User: I want to understand the patch of the bacterial enzyme molybdopterin adenylyltransferase that a nanobody covers, and what makes a nanobody suit it better. These are the two chains.
Target: MITVAVLTVSDKGSIGEREDLSGPLIKDMLKSIDAEVKHYDILPDEKELIKEKLIKYSKEVDLIITTGGTGLSPRDVTPEATLEVIDREVAGIAEAMRSEGLKKTSRSMLSRAVAGMKGRSLIINLPGSPKAVKENLAVILDVIPHAIDKIKGDTKECAR
Starting nanobody: QVQLQESGGGLVQPGGSLRLSCAASGSGFDFDIMGWYRQAPGKQRELVAAIFSDGDTFYADSVKGRFTISRDNAKNTVYLQMNSLKPEDTAVYYCTAFDEETGVQYWGQGTQVTVSS

Modelled complex:
């Protein structure tokens, strides 16, 4: 069973001005891969708060999914927070999401989403809109279990 | 100025059915997502069901198999068919519509659903 933390990054969501549609969708979609959401937070678009949560949850869960803060707005800082936390980038994950998204809209090329590893955890940025979350997560959902196995198995193989 | 109007709530016995409707009105718009939230007394508002303009659907686990969401894009109307109702479904049900281009979320005023024997 894969353990998960979901972080919704939204200034309006963090102060209750907007209901989070994306978090519930992510939780529902993750059930198809036997994943359980252990933590769910809504954070403002503040880089240091995002980093703090990414670091904390990388010690507690196998997978961290963020939604929001990946566009071109000056307030969009989730990729920068993620890059400052991760040990290694897993560029193929974000590339696959952008590539499939381009089949539907040219706006997909503007995504600054990243994915990477911190310790034994995988961190993946998703866009903030519920439609984009549904579309992007669906692209990579079936590879997540294998990725988590490799992150854990590579450590065990090295130890022997 | 988008306005959402819910209808179809009421009192029903356990095992019964209700059909909620929500009509969107206002100047020209096309919503990628319409849906329903509910709020029981003393609880936080929760997403119940949503439907995308392409017909894809989402349901909370607590209602899967019992509720069916549908939409009529020509009328900008969303429907929630609620079957096999349980006392736990008692709540105010709110219609919502989300405009992906502006990021604006619109809300109706809510309709009460009460499931009681």
């Amino acid at each position: 069973m894969i353990t998960v933390a979901v972080l919704t990054v939204s200034d309006k969501g963090s102060i209750g001005e907007r209901e989070d549609l994306s978090g519930p969708l992510i939780k529902d979609m993750l059930k198809s891969i036997d994943a359980e959401v252990k933590h769910y937070d809504i954070l403002p678009d503040e880089k240091e708060l995002i980093k703090e949560k990414l670091i904390k949850y990388s010690k507690e869960v196998d997978l961290i999914i963020t939604t929001g803060g990946t566009g071109l707005s000056p307030r969009d800082v989730t990729p920068e927070a993620t890059l400052e936390v991760i040990d290694r980038e897993v560029a193929g994950i974000a590339e696959a999401m952008r590539s499939e998204g381009l089949k539907k809209t040219s706006r997909s090329m503007l995504s600054r989403a990243v994915a990477g590893m911190k310790g034994r955890s995988l961190i993946i940025n998703l866009p903030g809109s519920p439609k984009a979350v549904k579309e992007n997560l669906a692209v990579i959902l079936d590879v997540i279990p294998h990725a988590i196995d490799k992150i854990k198995g590579d450590t065990k193989e090295c130890a022997r | 100025q988008v306005q959402l109007q819910e209808s179809g709530g009421g009192l029903v016995q356990p095992g019964g059915s209700l059909r909620l409707s929500c009509a969107a009105s206002g100047s020209g718009f096309d919503f990628d997502i319409m849906g329903w939230y509910r709020q029981a007394p003393g609880k936080q508002r929760e997403l119940v069901a949503a439907i995308f303009s392409d017909g894809d659907t989402f349901y909370a686990d607590s209602v899967k198999g019992r509720f069916t969401i549908s939409r009529d894009n020509a009328k900008n109307t969303v429907y929630l068919q609620m079957n096999s109702l349980k006392p736990e479904d008692t709540a105010v049900y709110y219609c919502t519509a989300f405009d992906e281009e502006t990021g604006v979320q619109y809300w109706g005023q809510g309709t009460q659903v009460t499931v009681s024997s």
What does the covered surface look like?

Model: It is mostly helical, with greasy spots set among charges. On the target, Leu21, Pro24, Leu25 and Pro130 offer hydrophobic contact, Lys27, Lys31, Lys131 and Lys134 bring positive charge, and Glu19 and Asp28 bring negative charge. The nanobody's Phe52 and Phe58, both in CDR2, pack on this surface, while its Asp56 and Asp61 form salt bridges with target lysines. Numbering simply runs along each chain, not by an antibody scheme. Everything here is computed, structures included: a model's interface score, not a laboratory assay, decides how each variant is labelled.

User: Take the starting design as the reference. What happens with tryptophan in place of Phe52 and tryptophan in place of Gln105?

Model: Computed binding goes down, so the reference stays. Phe52 packs on the target's Pro130 and Lys131, and Gln105, in CDR3, hydrogen-bonds to the backbone of Glu19. The model places neither tryptophan reliably. Bulk may be the difficulty at one site or both, but the pair cannot be separated.

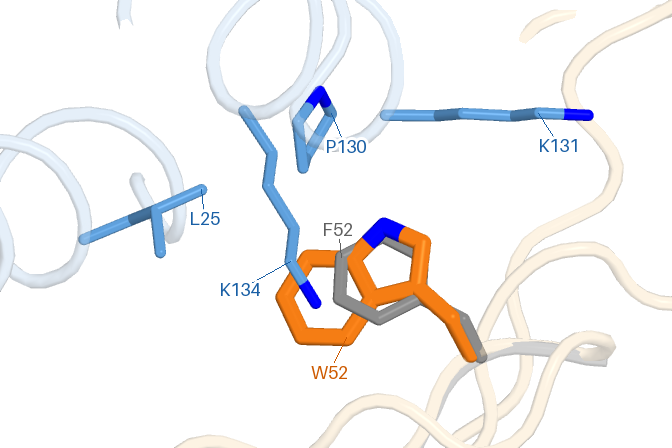
Tryptophan in place of Phe52, near target residues Leu25, Pro130, Lys131 and Lys134; the old side chain is gray, the new one orange and the target blue. Here and below, any dashes link polar atoms that lie close in one sampled model; the text counts only contacts that most of the models share.

User: And valine in place of Phe98?

Model: Predicted binding is about unchanged, and the reference is kept. Phe98 sits in CDR3 and packs on the target's Leu21; Val98 only grazes it. Valine is smaller but still hydrophobic, which may be why so little changes.

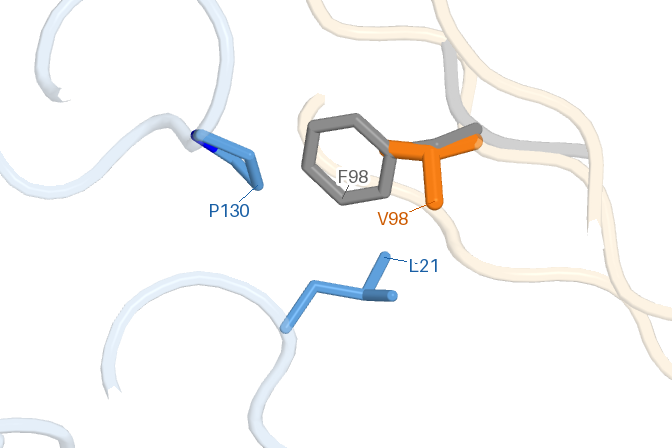
Valine in place of Phe98, with target residues Leu21 and Pro130.

User: What about aspartate in place of Phe58, together with leucine in place of Phe98?

Model: This variant is predicted to bind worse, and the reference stands. Phe58 rests on the target's Pro24, Leu25 and Asp28, while Phe98 packs on Leu21. Neither new side chain is positioned with confidence. Asp58 would put a negative charge near Asp28 in place of a greasy ring, a plausible cause, though the two mutations are not tested apart here.

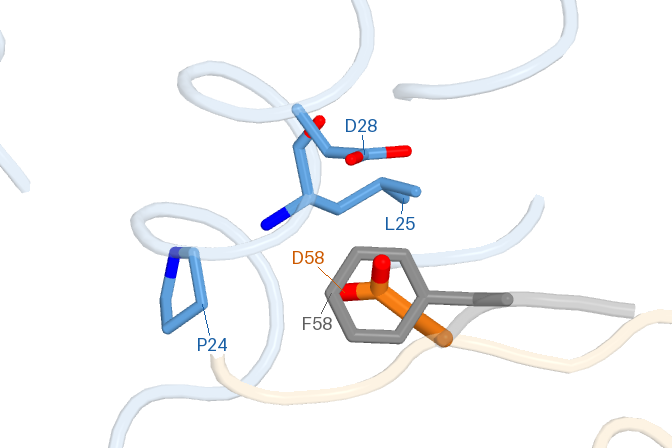
Aspartate in place of Phe58, with target residues Pro24, Leu25 and Asp28.

User: Now leucine in place of Phe52 and leucine in place of Asp56?

Model: The model makes this variant less likely to bind, so it is not carried forward. In the reference, Phe52 packs on Pro130 and Lys131, and Asp56 forms a salt bridge with the target's Lys134. The predicted positions of both leucines are uncertain. Leucine has no charge with which to replace that salt bridge, but how much each mutation contributes is unknown.

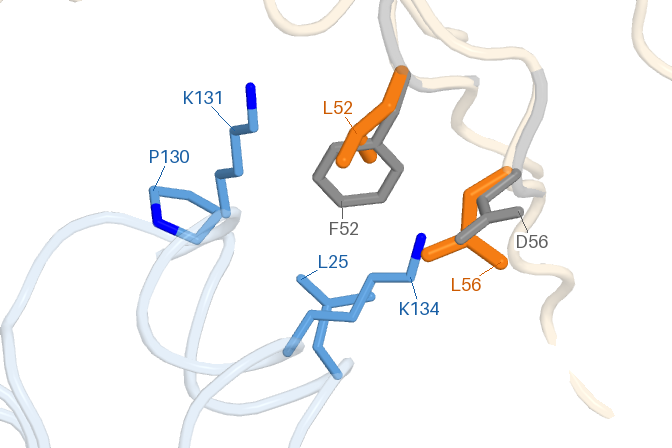
Leucine in place of Phe52 and of Asp56, laid onto the earlier design's pose, with target residues Leu25, Pro130, Lys131 and Lys134.

User: What does alanine in place of Phe58 do by itself?

Model: It is predicted to impair binding, and the reference remains. Phe58 covers Pro24, Leu25 and Asp28 on the target; Ala58 has no dependable modelled placement. Since this is the only mutation, the result points to the phenylalanine itself: alanine is probably too small to fill the same space.

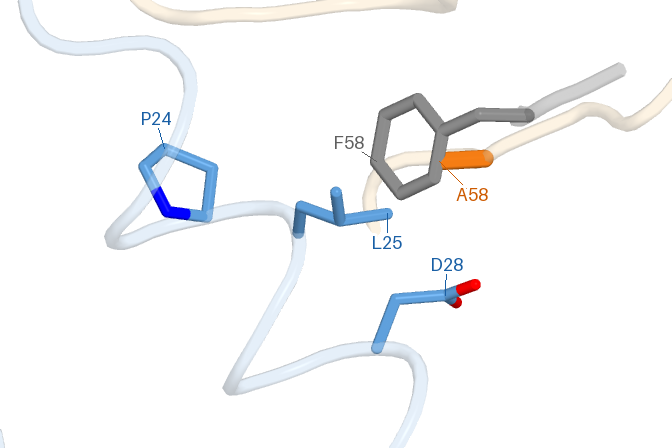
Alanine in place of Phe58, with target residues Pro24, Leu25 and Asp28.

User: Arginine in place of Phe52, with tyrosine in place of Phe98?

Model: Computed binding drops, and the reference is unchanged. Phe52's packing on Pro130 and Lys131 and Phe98's packing on Leu21 are the contacts at stake, and the model is unsure where either replacement goes. Arginine would bring positive charge towards target lysines, which likely repel it. The part played by Tyr98 stays open.

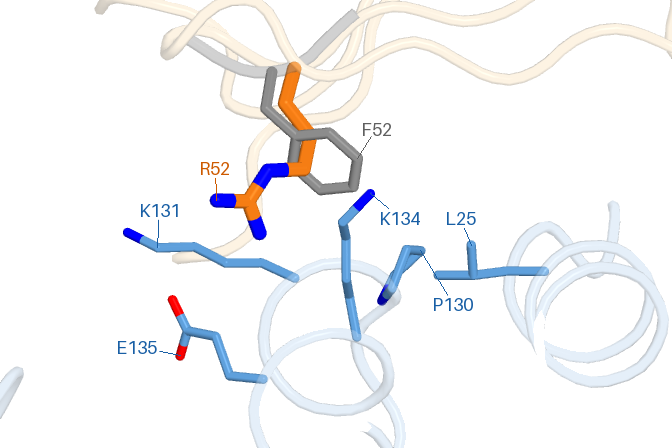
Arginine in place of Phe52, with target residues Leu25, Pro130, Lys131, Lys134 and Glu135.

User: How about serine in place of Asp56?

Model: There is essentially no change in predicted binding, and the reference is retained. Asp56 makes a salt bridge with the target's Lys134, and Ser56 makes a hydrogen bond to the same lysine. A polar contact survives without the charge, which may be enough to hold the prediction level.

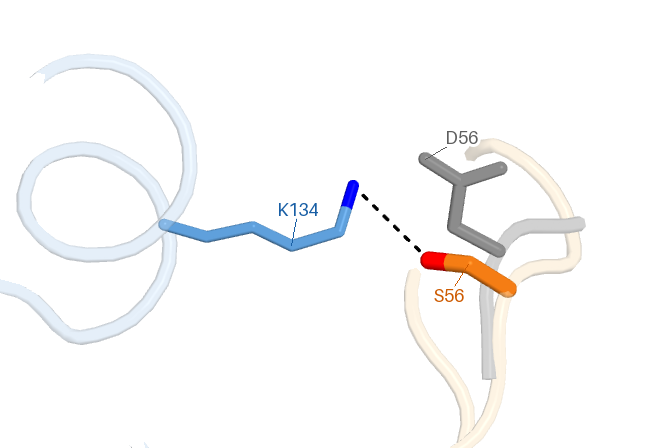
Serine in place of Asp56, with target residue Lys134.

User: And glutamine in place of Asp32?

Model: The variant is predicted to bind worse, so the reference holds. Asp32 lies in CDR1 and has no steady contact with the target, and Gln32 is not placed confidently. The contacts therefore don't explain the drop. Losing a negative charge near a lysine-rich surface is one possibility.

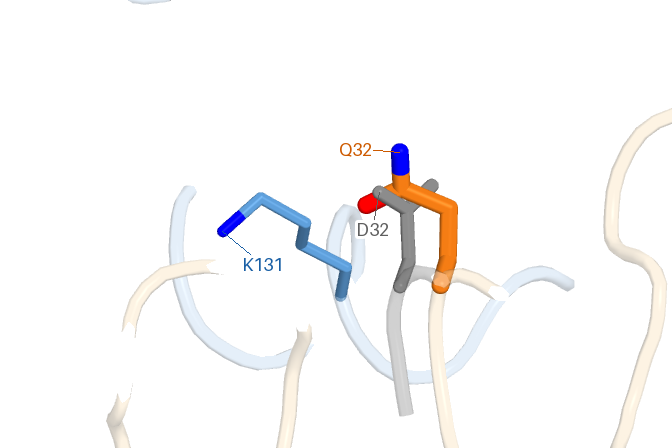
Glutamine in place of Asp32, with target residue Lys131.

User: Serine in place of Asp54 and lysine in place of Phe58?

Model: By the model, this one is less likely to bind, and the reference stays. Both positions are in CDR2. Asp54 makes only slight contact with the target's Lys134, whereas Phe58 packs on Pro24, Leu25 and Asp28. Neither substitute has a trustworthy position. Lys58 could attract Asp28, but a charged chain is a poor match for the neighbouring proline and leucine. Any share due to Ser54 is unresolved.

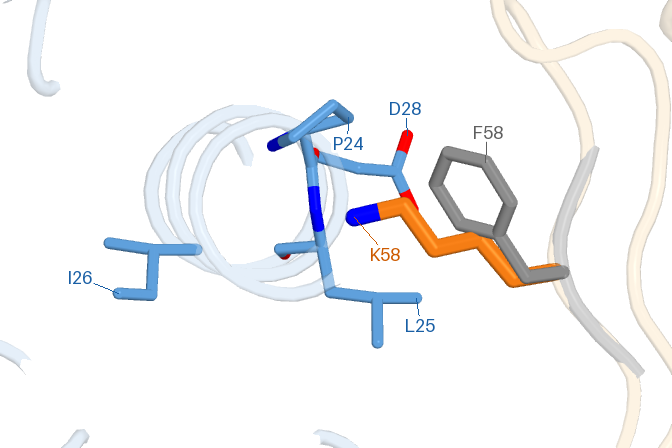
Lysine in place of Phe58, laid onto the earlier design's pose, with target residues Pro24, Leu25, Ile26 and Asp28.

User: What about histidine in place of Tyr59?

Model: Predicted binding holds level, and the reference is not replaced. Tyr59, at the end of CDR2, has no steady target contact, and His59 comes only marginally near Asp28. With so little interaction before or after, a neutral result is unsurprising.

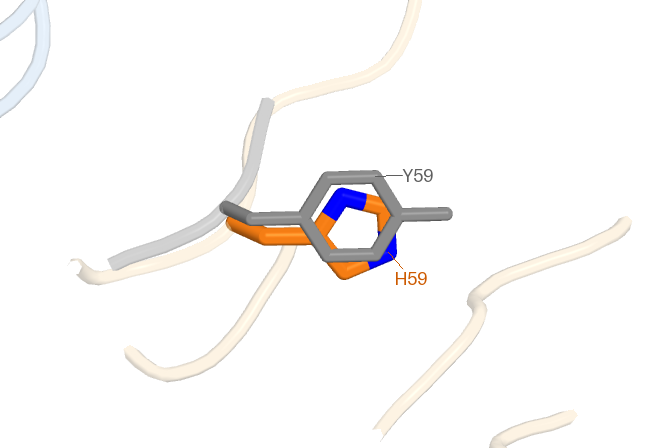
Histidine in place of Tyr59, with no target residue close enough to be drawn.

User: Asparagine in place of Phe52, alone?

Model: It is predicted to impair binding, leaving the reference as it was. Phe52 packs on the target's Pro130 and Lys131, while Asn52 has no clear modelled position. This single mutation ties the loss to position 52. A small polar side chain probably cannot replace the ring's hydrophobic contact with the proline.

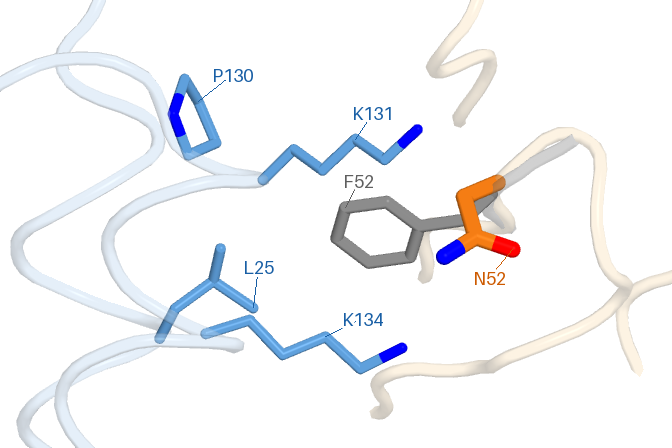
Asparagine in place of Phe52, laid onto the earlier design's pose, with target residues Leu25, Pro130, Lys131 and Lys134.

User: Next, glutamate in place of Asp30 and tyrosine in place of Thr57?

Model: Computed binding goes up by a large margin, and this variant becomes the reference. Yet neither position, 30 in CDR1 or 57 in CDR2, steadily touches the target before or after. The changes are elsewhere: the nanobody's Tyr37 gains a hydrogen bond to the backbone of Asp20, and its Asp61 no longer sits close to the like-charged Asp28, though Leu47 loses its packing on Leu21. An indirect effect is possible, but the contacts don't settle the cause or divide the credit.

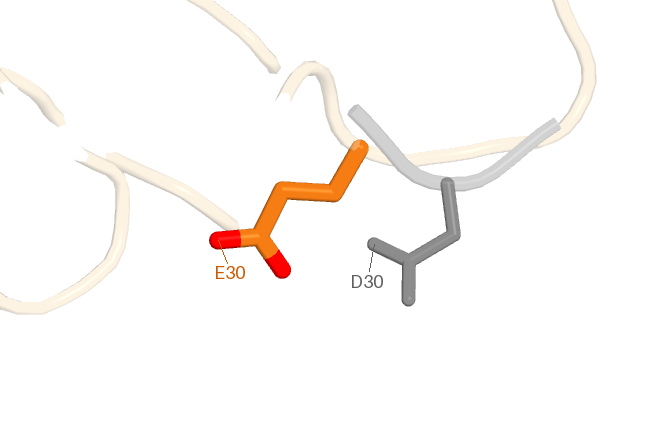
Glutamate in place of Asp30, with no target residue close enough to be drawn.

User: On that new reference, serine in place of Phe29 and valine in place of Tyr59?

Model: The model predicts better binding again, so this variant is the new reference. Phe29, in CDR1, has no steady target contact, and Tyr59 only brushes Asp28; their replacements touch nothing steadily. Elsewhere, Asp32 now packs on the target's Lys131, and Phe98 trades Leu21 for Ser129. The approach of Asp32 to a lysine suits their opposite charges, but how the two mutations bring this about is unclear.

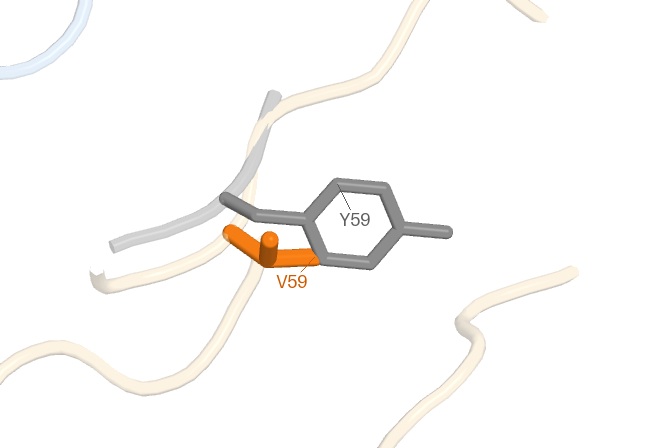
Valine in place of Tyr59, with no target residue close enough to be drawn.

User: Now tyrosine in place of Asp56?

Model: This variant is more likely to bind, by the model, and it becomes the reference. Asp56 packs on Lys134 and forms a salt bridge with it. Tyr56 gives up that salt bridge but packs on both Leu25 and Lys134 and hydrogen-bonds to Asp28, while the nanobody's Asp61 gains a salt bridge with Lys27. Tyrosine is both aromatic and polar, which plausibly suits this mixed spot.

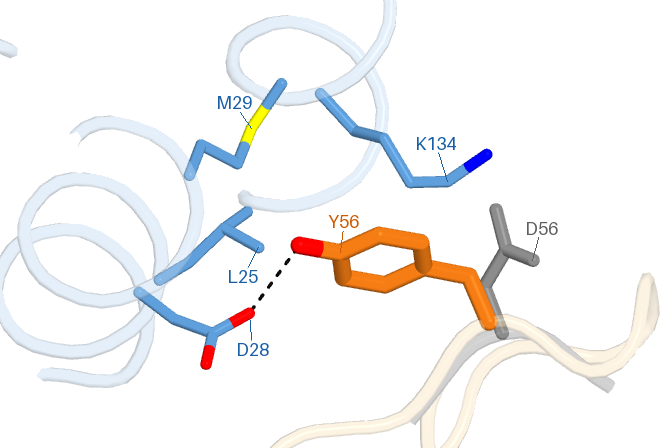
Tyrosine in place of Asp56, with target residues Leu25, Asp28, Met29 and Lys134.

User: Proline in place of Phe52 and tryptophan in place of Tyr56?

Model: Predicted binding falls sharply, and the reference stays. Phe52 now packs on Leu25, Pro130, Lys131 and Lys134, next to Tyr56 with its contacts to Leu25, Lys134 and Asp28. The model settles on no reliable position for either new side chain. Proline lacks an aromatic ring, and tryptophan lacks tyrosine's hydroxyl; either could matter, and the pair doesn't say which.

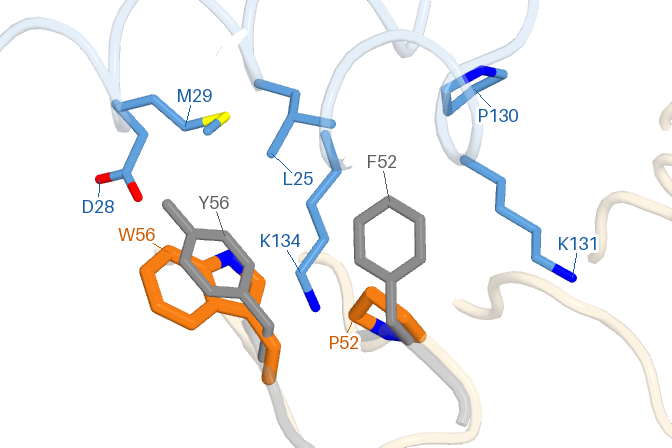
Tryptophan in place of Tyr56 and proline in place of Phe52, with target residues Leu25, Asp28, Met29, Pro130, Lys131 and Lys134.

User: And aspartate in place of Phe52 with glutamate in place of Gln105?

Model: Computed binding is far lower, and the reference is kept. Phe52 has the broad packing just described; Gln105 packs on Arg18 and Glu19 and hydrogen-bonds to the backbone of Glu19. Both replacements are placed without confidence. Asp52 might attract the lysines but gives up the hydrophobic ring, and Glu105 would bring like charge to Glu19. Their separate shares are unknown.

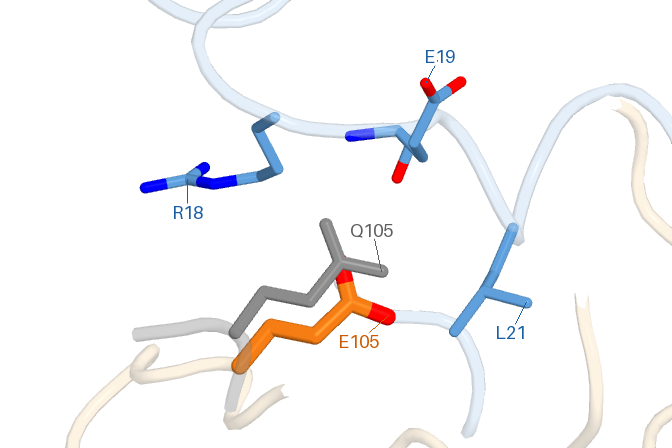
Glutamate in place of Gln105, laid onto the earlier design's pose, with target residues Arg18, Glu19 and Leu21.

User: Which design is best overall, then?

Model: The variant with Tyr56 is, carrying Ser29, Glu30, Tyr57 and Val59 as well. It is predicted to bind far better than the starting design, and its modelled interface is confident.
Final nanobody: QVQLQESGGGLVQPGGSLRLSCAASGSGSEFDIMGWYRQAPGKQRELVAAIFSDGYYFVADSVKGRFTISRDNAKNTVYLQMNSLKPEDTAVYYCTAFDEETGVQYWGQGTQVTVSS

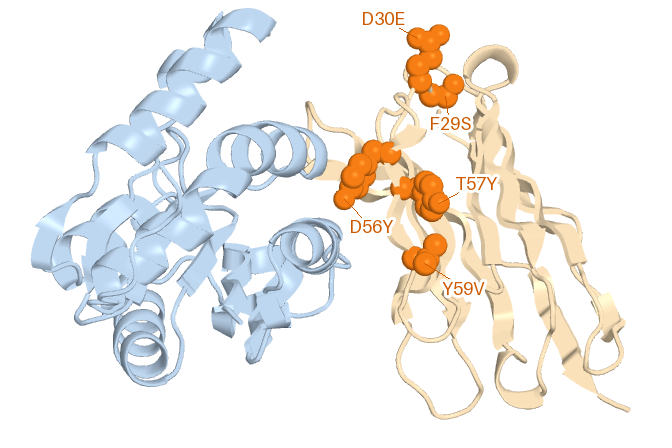
The whole final complex, with the target pale blue, the binder pale orange and the side chains that differ from the start as orange spheres.

User: What does this target want from a binder?

Model: The predictions favor an aromatic centre in CDR2. Phenylalanine at 52 covers Leu25, Pro130 and the lysines; asparagine alone is predicted to be worse there, and every other replacement tried also scores worse, though always alongside a second mutation. Phenylalanine at 58 covers Pro24 and Leu25, and even alanine alone costs predicted binding. Position 56 favors tyrosine, which combines packing with a hydrogen bond; serine merely matches aspartate.

Around that centre, acids suit the basic residues: in the final model Asp54 pairs with Lys134, Asp61 with Lys27 and Lys31, and Glu101 with Arg107. Asp32 is worth keeping, since glutamine there is predicted to impair binding. At the other edge, Tyr37, Arg45, Gln105 and Trp107 gather around Glu19. Position 98 looks more tolerant, as valine changes little.

What to avoid is small or polar side chains where the rings at 52 and 58 sit, and probably positive charge facing the lysines. The gains that came with mutations at 29, 30, 57 and 59 are real in the predictions but unexplained by direct contacts, so they offer no firm rule about side chains.